User: The target is the S4 RNA-binding domain of Corynebacterium efficiens tyrosine--tRNA ligase.

Target sequence: RTIVDLLIASGLVDSRGAARRTISEGGAYVNNERITADDWEPSESDLLHGQWLVLRKGKKNFAGVKI

Starting antibody Fv, numbered sequentially along each chain: VH: QVQLVQSGAEVKKPGASVKVSCKAFGYTFNGFPIHWVRQAPGQGLEWVGWIDADDGFTNYAQKFQGRVTMTRDTSISTAYMELSRLRSDDTAVYYCARRYDEDKDPYGFAYWGQGTMVTVSS VL: DIQMTQSPSSVSASVGDRVTIACRASQSIDDDLNWYQQRPGKAPQLLIYAASKLLSGVPSRFSGSGSGTDFTLTINSLQPEDFATYYCQQDGGKSYTFGGGTKLEIK

Folding the sequences together gives this model.
């Protein structure tokens, strides 16, 4: 699952277009790290407690996603 | 009302640098990136890059990588674009722009500065 | 980078005509396509975003359609103020590339 898929699944965006536009302007973060590639995928080393990612849209909209 | 106001026209010689400013009004400056777009006389529009107004992170079009530097001063709600080692084909109107935001979802460039003419001639 | 090909490069038309302008992306951009109008000496003005959504205040004679790679701007019943240059622009990738423009001239 890409960052686009994760943003949609988290409810931070409602569409693939919204996800890509957010990423392209530097507004998407995983575990407080900016994600600038729309094909980015998490690795096992990205998982918090082996199962979670913390996604952020902009500065204050957070969501947890269980892998 | 969102408004972007740019610095005045510049005339430069080849090899010099130019720094254009863009002051923002009517919104929280730190909340939105500022983009720069240029247009050579009689030509189309060319995206240069953006700067995150909050933390200063930048993204430049590949063509300008190494010659453009974007900065901002949040205390005066102002973004800057500096282009170095100017050539005659850098002669253009330089615009700053901000995206339309609908329910925290960014879209096309709805807000533009008036443009800054930069002329590079020997 | 995603390349945007706009056609025609110019079109002559009369007040009251219906005009269509095409824009093609080098890869799918879903609906991440914007249309701008630019009058001589002025900054571009956003007309349509997300391929088909009309910005508030833009006359309803403007419409946009398409998704994926092929997009169309339509102007129904041209008015004198519509004679300008039109640009498409994608915001679906890392860059924000524009089409080459279409100059709409009075016949």
């Amino acid at each position: 699952r890409t960052i686009v898929d994760l943003l949609i699944a988290s409810g931070l965006v409602d569409s693939r277009g919204a996800a890509r536009r957010t990423i392209s302007e530097g507004g998407a973060y995983v575990n407080n790290e900016r994600i600038t590639a729309d094909d980015w995928e998490p690795s096992e080393s990205d998982l918090l407690h082996g199962q979670w990612l913390v996604l952020r849209k902009g500065k204050k909209n957070f969501a947890g996603v269980k892998i | 009302q969102v408004q972007l106001v740019q610095s005045g026209a510049e005339v430069k010689k080849p090899g010099a640098s130019v720094k254009v400013s863009c002051k923002a009004f009517g919104y929280t400056f730190n909340g939105f990136p500022i983009h720069w777009v240029r247009q050579a006389p009689g030509q189309g529009l060319e995206w240069v890059g953006w700067i995150d107004a909050d933390d200063g992170f930048t993204n430049y079009a590949q063509k300008f990588q190494g010659r453009v530097t974007m900065t901002r001063d949040t205390s005066i709600s102002t973004a800057y674009m500096e282009l170095s080692r100017l050539r005659s084909d850098d002669t253009a109107v330089y615009y700053c722009a901000r995206r339309y935001d609908e329910d925290k979802d960014p879209y096309g460039f709805a807000y533009w500065g008036q443009g800054t003419m930069v002329t590079v001639s020997s | 980078d995603i390349q945007m090909t706009q056609s025609p490069s110019s079109v002559s038309a009369s007040v009251g005509d219906r005009v269509t302008i095409a824009c093609r992306a080098s890869q799918s951009i879903d609906d991440d396509l914007n249309w701008y109008q630019q009058r001589p000496g002025k900054a571009p003005q956003l007309l349509i975003y997300a391929a088909s959504k009309l910005l508030s205040g833009v006359p309803s004679r403007f419409s946009g359609s398409g998704s994926g790679t092929d997009f169309t701007l339509t102007i129904n019943s041209l008015q004198p103020e519509d004679f300008a240059t039109y640009y498409c622009q994608q915001d679906g990738g890392k860059s924000y590339t524009f089409g080459g423009g279409t100059k709409l001239e009075i016949k």

Every verdict on binding comes from a computed assessment of a modelled structure, not from measurement.

The first trial is L:D32Q (L: marks the light chain, H: the heavy, and target residues have no prefix). This CDR-L1 aspartate forms salt bridges with R20 and R21. What happens?

Model: Predicted binding is about the same, so the starting design remains the template, the running best that each trial builds on. Glutamine gives up both salt bridges but rests against G17 and R20, which may compensate.

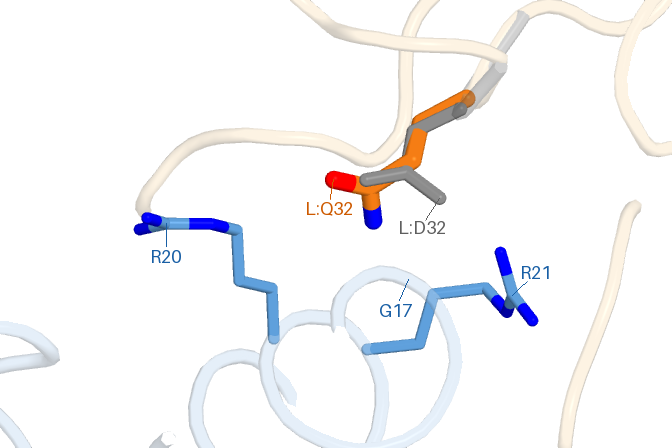
L:D32Q near G17, R20 and R21, with the old side chain gray, the new one orange and target residues blue. Only one of the repeated predictions is pictured each time, with dashes for its possible hydrogen bonds; the discussion ignores those that don't recur across predictions.

User: What about H:F57W in CDR-H2, where phenylalanine lies against R34 and T36?

Model: This is a better predicted binder and becomes the template. Tryptophan keeps the R34 contact but not T36, while H:R99 gains contact with R21. The broader ring may offer the flat end of R34 a better surface.

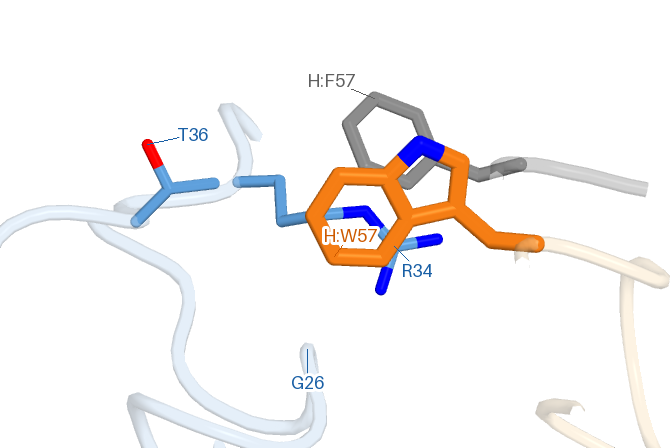
H:F57W with G26, R34 and T36.

User: L:G92 in CDR-L3 only grazes R20. How does L:G92Y fare?

Model: It outperforms the template in silico and is carried forward. Tyrosine settles against R20, probably covering surface that glycine, with no side chain, leaves exposed.

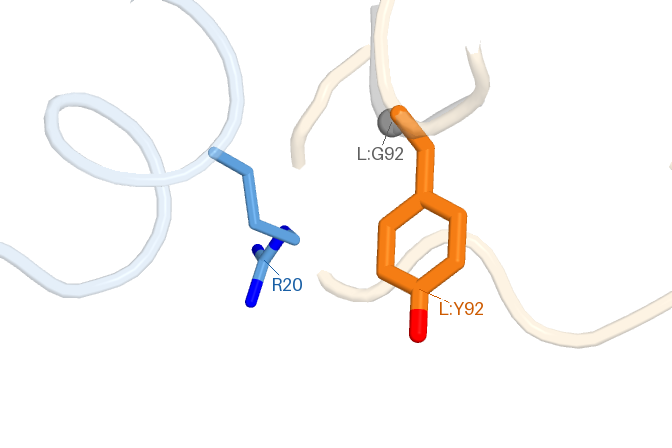
L:G92Y beside R20.

User: And H:D101E, at a CDR-H3 position with no stable target contact?

Model: The variant is predicted to bind better, and the swap is kept. Glutamate makes no stable contact either. H:W57 now reaches T36, but the contacts offer no direct explanation.

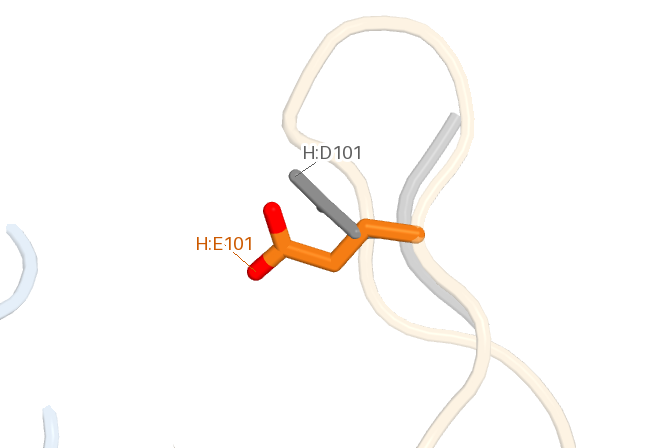
H:D101E, with no target residue close enough to draw.

User: What does L:D32N do, replacing the aspartate paired with R20 and R21?

Model: It gives a poorer predicted binder, so the template stands. Asparagine touches G17 and R21 and hydrogen-bonds to R21. A neutral amide apparently cannot repay the lost salt bridges in this setting.

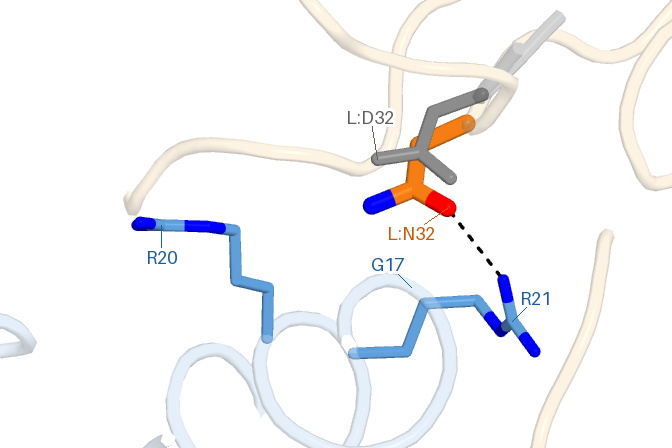
L:D32N with G17, R20 and R21.

User: H:Y107 in CDR-H3 leans on R21. What comes of H:Y107W?

Model: It performs about equally in silico and is not kept. Tryptophan also leans on R21, suggesting that either ring serves and the extra bulk adds little.

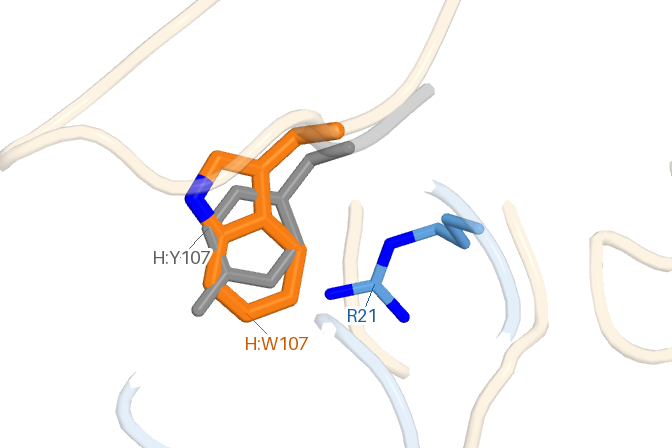
H:Y107W beside R21.

User: H:W57 now contacts R34 and T36. What if H:W57F restores phenylalanine?

Model: The design is predicted to bind worse, so tryptophan stays. Phenylalanine holds R34 alone, and packing is lost between H:H35 and E25, H:W50 and S24, and H:R99 and R21. The larger ring may help seat the surrounding interface.

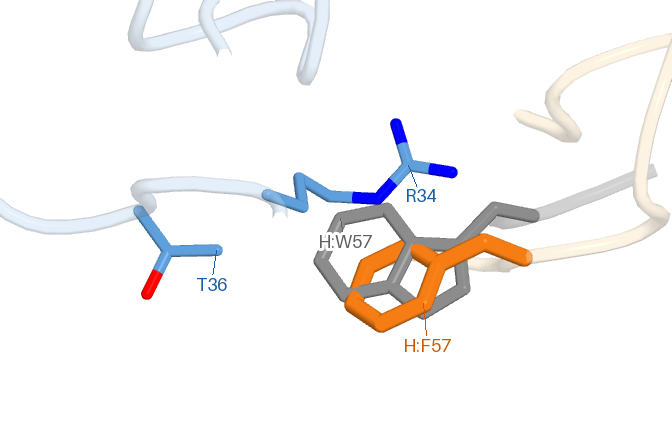
H:W57F with R34 and T36.

User: How does L:D32Q fare on the current template, where aspartate still bridges to R20 and R21?

Model: This time it underperforms in silico and is dropped. Glutamine contacts G17 and R20 and hydrogen-bonds to R20. Since the same swap is neutral in the starting design, the value of this charge seems to depend on the other residues present.

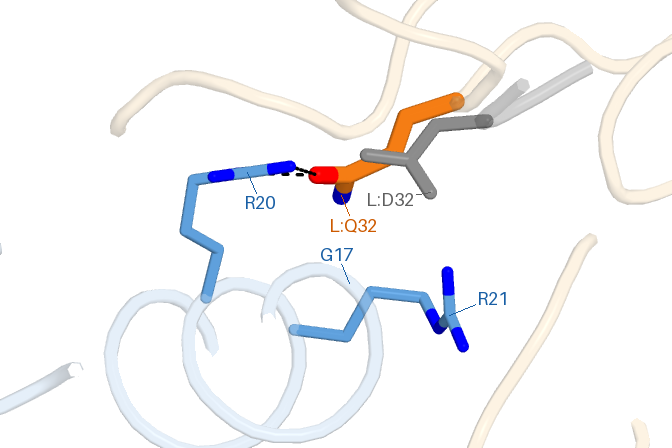
L:D32Q with G17, R20 and R21.

User: H:H35 in CDR-H1 touches and hydrogen-bonds to E25. What about H:H35K?

Model: Lysine makes a poorer predicted binder, and histidine stays. A salt bridge to E25 forms, but H:W50 loses its G26 contact and its hydrogen bond to the S24 backbone. The new charge pair may cost more in local fit than it returns.

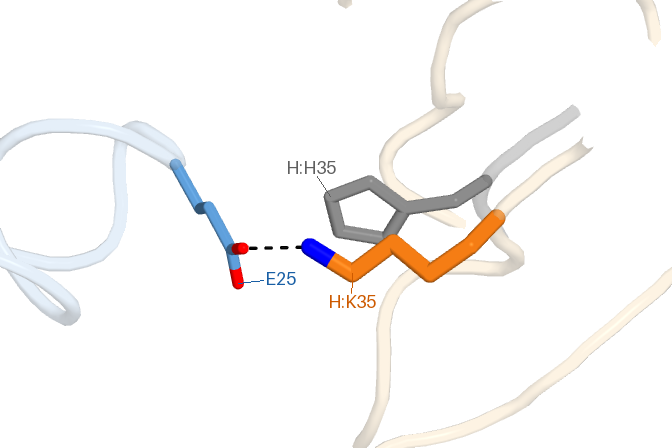
H:H35K beside E25.

User: This trial combines H:H35S, H:Y107W, L:Y92Q and L:G93L. The first three positions contact E25, R21 and R20 respectively, and the glycine brushes S24. What is the result?

Model: The combination is predicted to bind far worse and is discarded. No reliable bound arrangement emerges, so there are no new contacts to interpret. H:Y107W is about neutral alone, but the loss cannot be assigned to any one swap.

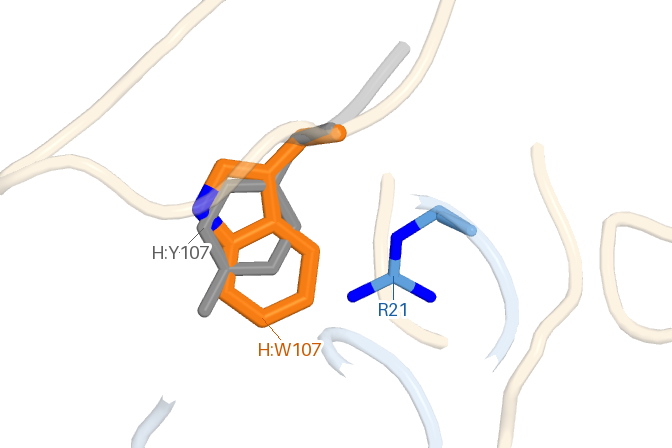
H:Y107W shown with R21.

User: H:D55 in CDR-H2 forms a salt bridge with R34. What follows from H:D55K?

Model: Predicted binding hardly moves, and the template is unchanged. Lysine loses the bridge and only skims Y29. New interactions elsewhere, including an L:D91 salt bridge to R21 and an L:Y96 hydrogen bond to E25, may offset that loss.

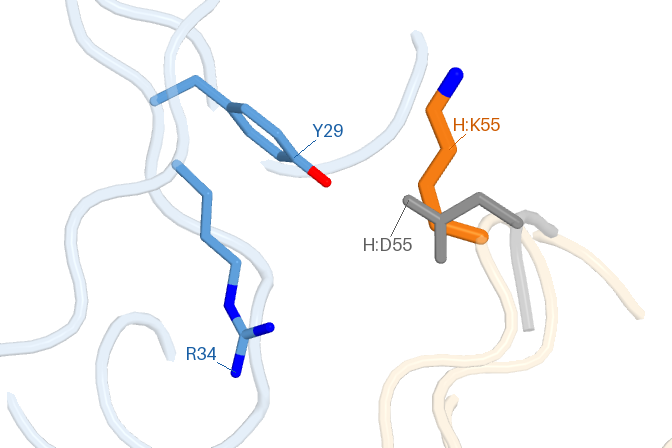
H:D55K with Y29 and R34.

User: What about H:R99A, H:D103Y, H:P106Y and L:G93L together? H:R99 pairs with E25 and lies against R21, H:P106 contacts R21 and hydrogen-bonds to it through the backbone, and H:D103 and L:G93 graze D14 and S24 respectively.

Model: This set underperforms badly in silico, so the template stands. The antibody cannot be placed on the target with confidence. Losing the E25 salt bridge while adding three bulky side chains could spoil the fit, but these effects are not separated.

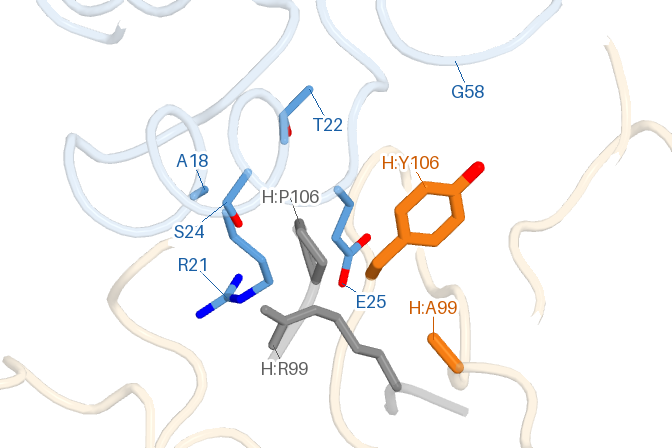
H:P106Y and H:R99A with A18, R21, T22, S24, E25 and G58.

User: Next come H:W57F, H:P106N, H:Y107I and L:D32Q. Beforehand, H:W57 touches R34 and T36, both CDR-H3 residues rest on R21, and L:D32 bridges to R20 and R21. How do they fare?

Model: Together they give a better predicted binder, and all four enter the template. H:F57 keeps R34, while L:Q32 touches G17 and hydrogen-bonds to R20. H:N106 and H:I107 only brush R21, and H:K104 gains packing against V13 and D14.

H:W57F and L:D32Q each underperform alone on the preceding template. A rearranged CDR-H3 may change what those positions need, though no single swap can take the credit.

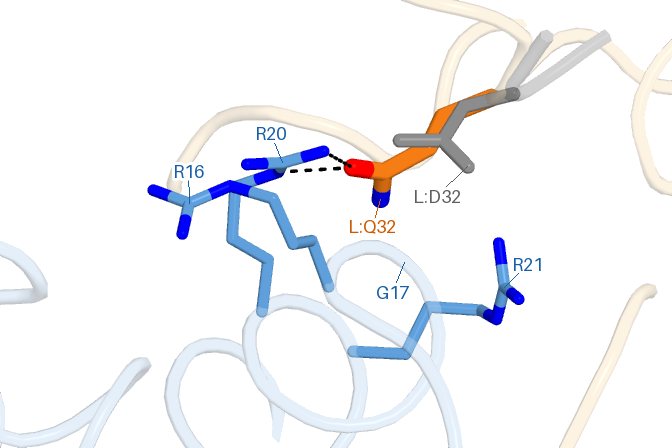
L:D32Q with R16, G17, R20 and R21.

User: H:D55 still pairs with R34. What does H:D55Q do?

Model: It is predicted to bind far worse, so aspartate stays. Glutamine loses the salt bridge and scarcely reaches Y29, while H:P33 and H:W50 lose contacts along S24 to G26. Lysine has these same losses without penalty on the earlier template, so they do not explain the difference. This template may depend more on the bridge.

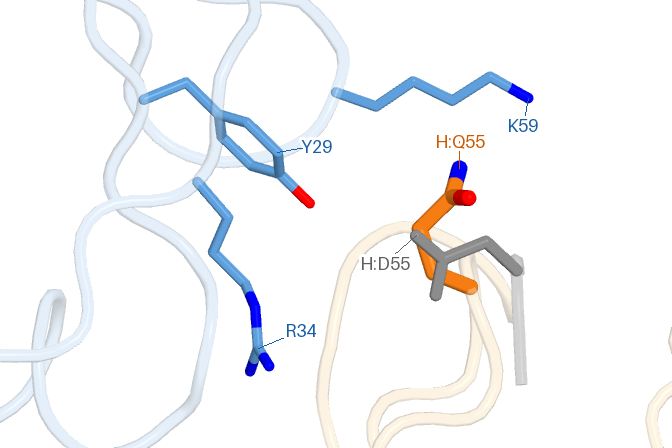
H:D55Q with Y29, R34 and K59.

User: And H:P33L in CDR-H1, where proline sits against E25?

Model: The result is a much poorer predicted binder and is not kept. Leucine still touches E25, but H:W50 loses its packing against S24, L:Y96 its hydrogen bond to the S24 backbone, and H:K104 its packing against D14. Compact, rigid proline probably lets the neighbouring loops sit closer.

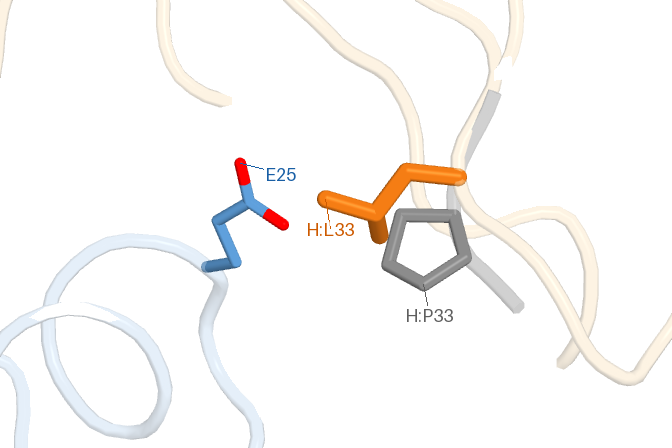
H:P33L beside E25.

User: Which design is best overall, and what does this target want from a binder?

Model: The best carries H:D101E, H:P106N, H:Y107I, L:D32Q and L:G92Y. It is predicted to bind far better than the start, with a confidently modelled interface.

Final sequence: VH: QVQLVQSGAEVKKPGASVKVSCKAFGYTFNGFPIHWVRQAPGQGLEWVGWIDADDGFTNYAQKFQGRVTMTRDTSISTAYMELSRLRSDDTAVYYCARRYEEDKDNIGFAYWGQGTMVTVSS VL: DIQMTQSPSSVSASVGDRVTIACRASQSIDDQLNWYQQRPGKAPQLLIYAASKLLSGVPSRFSGSGSGTDFTLTINSLQPEDFATYYCQQDYGKSYTFGGGTKLEIK

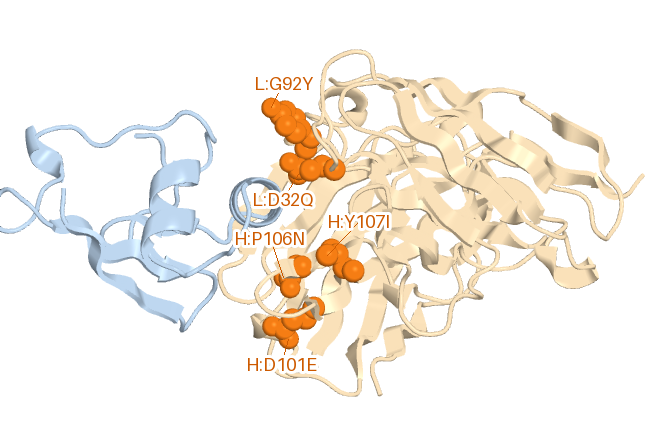
The final complex, with the target pale blue, the binder pale orange and side chains that differ from the start as orange spheres.

The predictions favor acidic side chains facing the target's basic ones: H:D52, H:D54 and H:D55 around R34 and K59, H:D105 and L:D91 at R21, and L:D30 at R20. In return, basic H:R99 and H:K104 pair with E25 and D14.

They also favor an aromatic ring at L:92 against R20, and a close fit along S24 to G26 from H:P33, H:H35, H:W50 and L:Y96. Glutamate is preferred at H:101, for unclear reasons. In single swaps, tryptophan leads at H:57 and aspartate matches or beats the amides at L:32, yet phenylalanine and glutamine serve alongside H:N106 and H:I107.

The predictions disfavor leucine at H:33, lysine at H:35, glutamine at H:55, and both combinations that replace an E25 partner while putting leucine at L:93.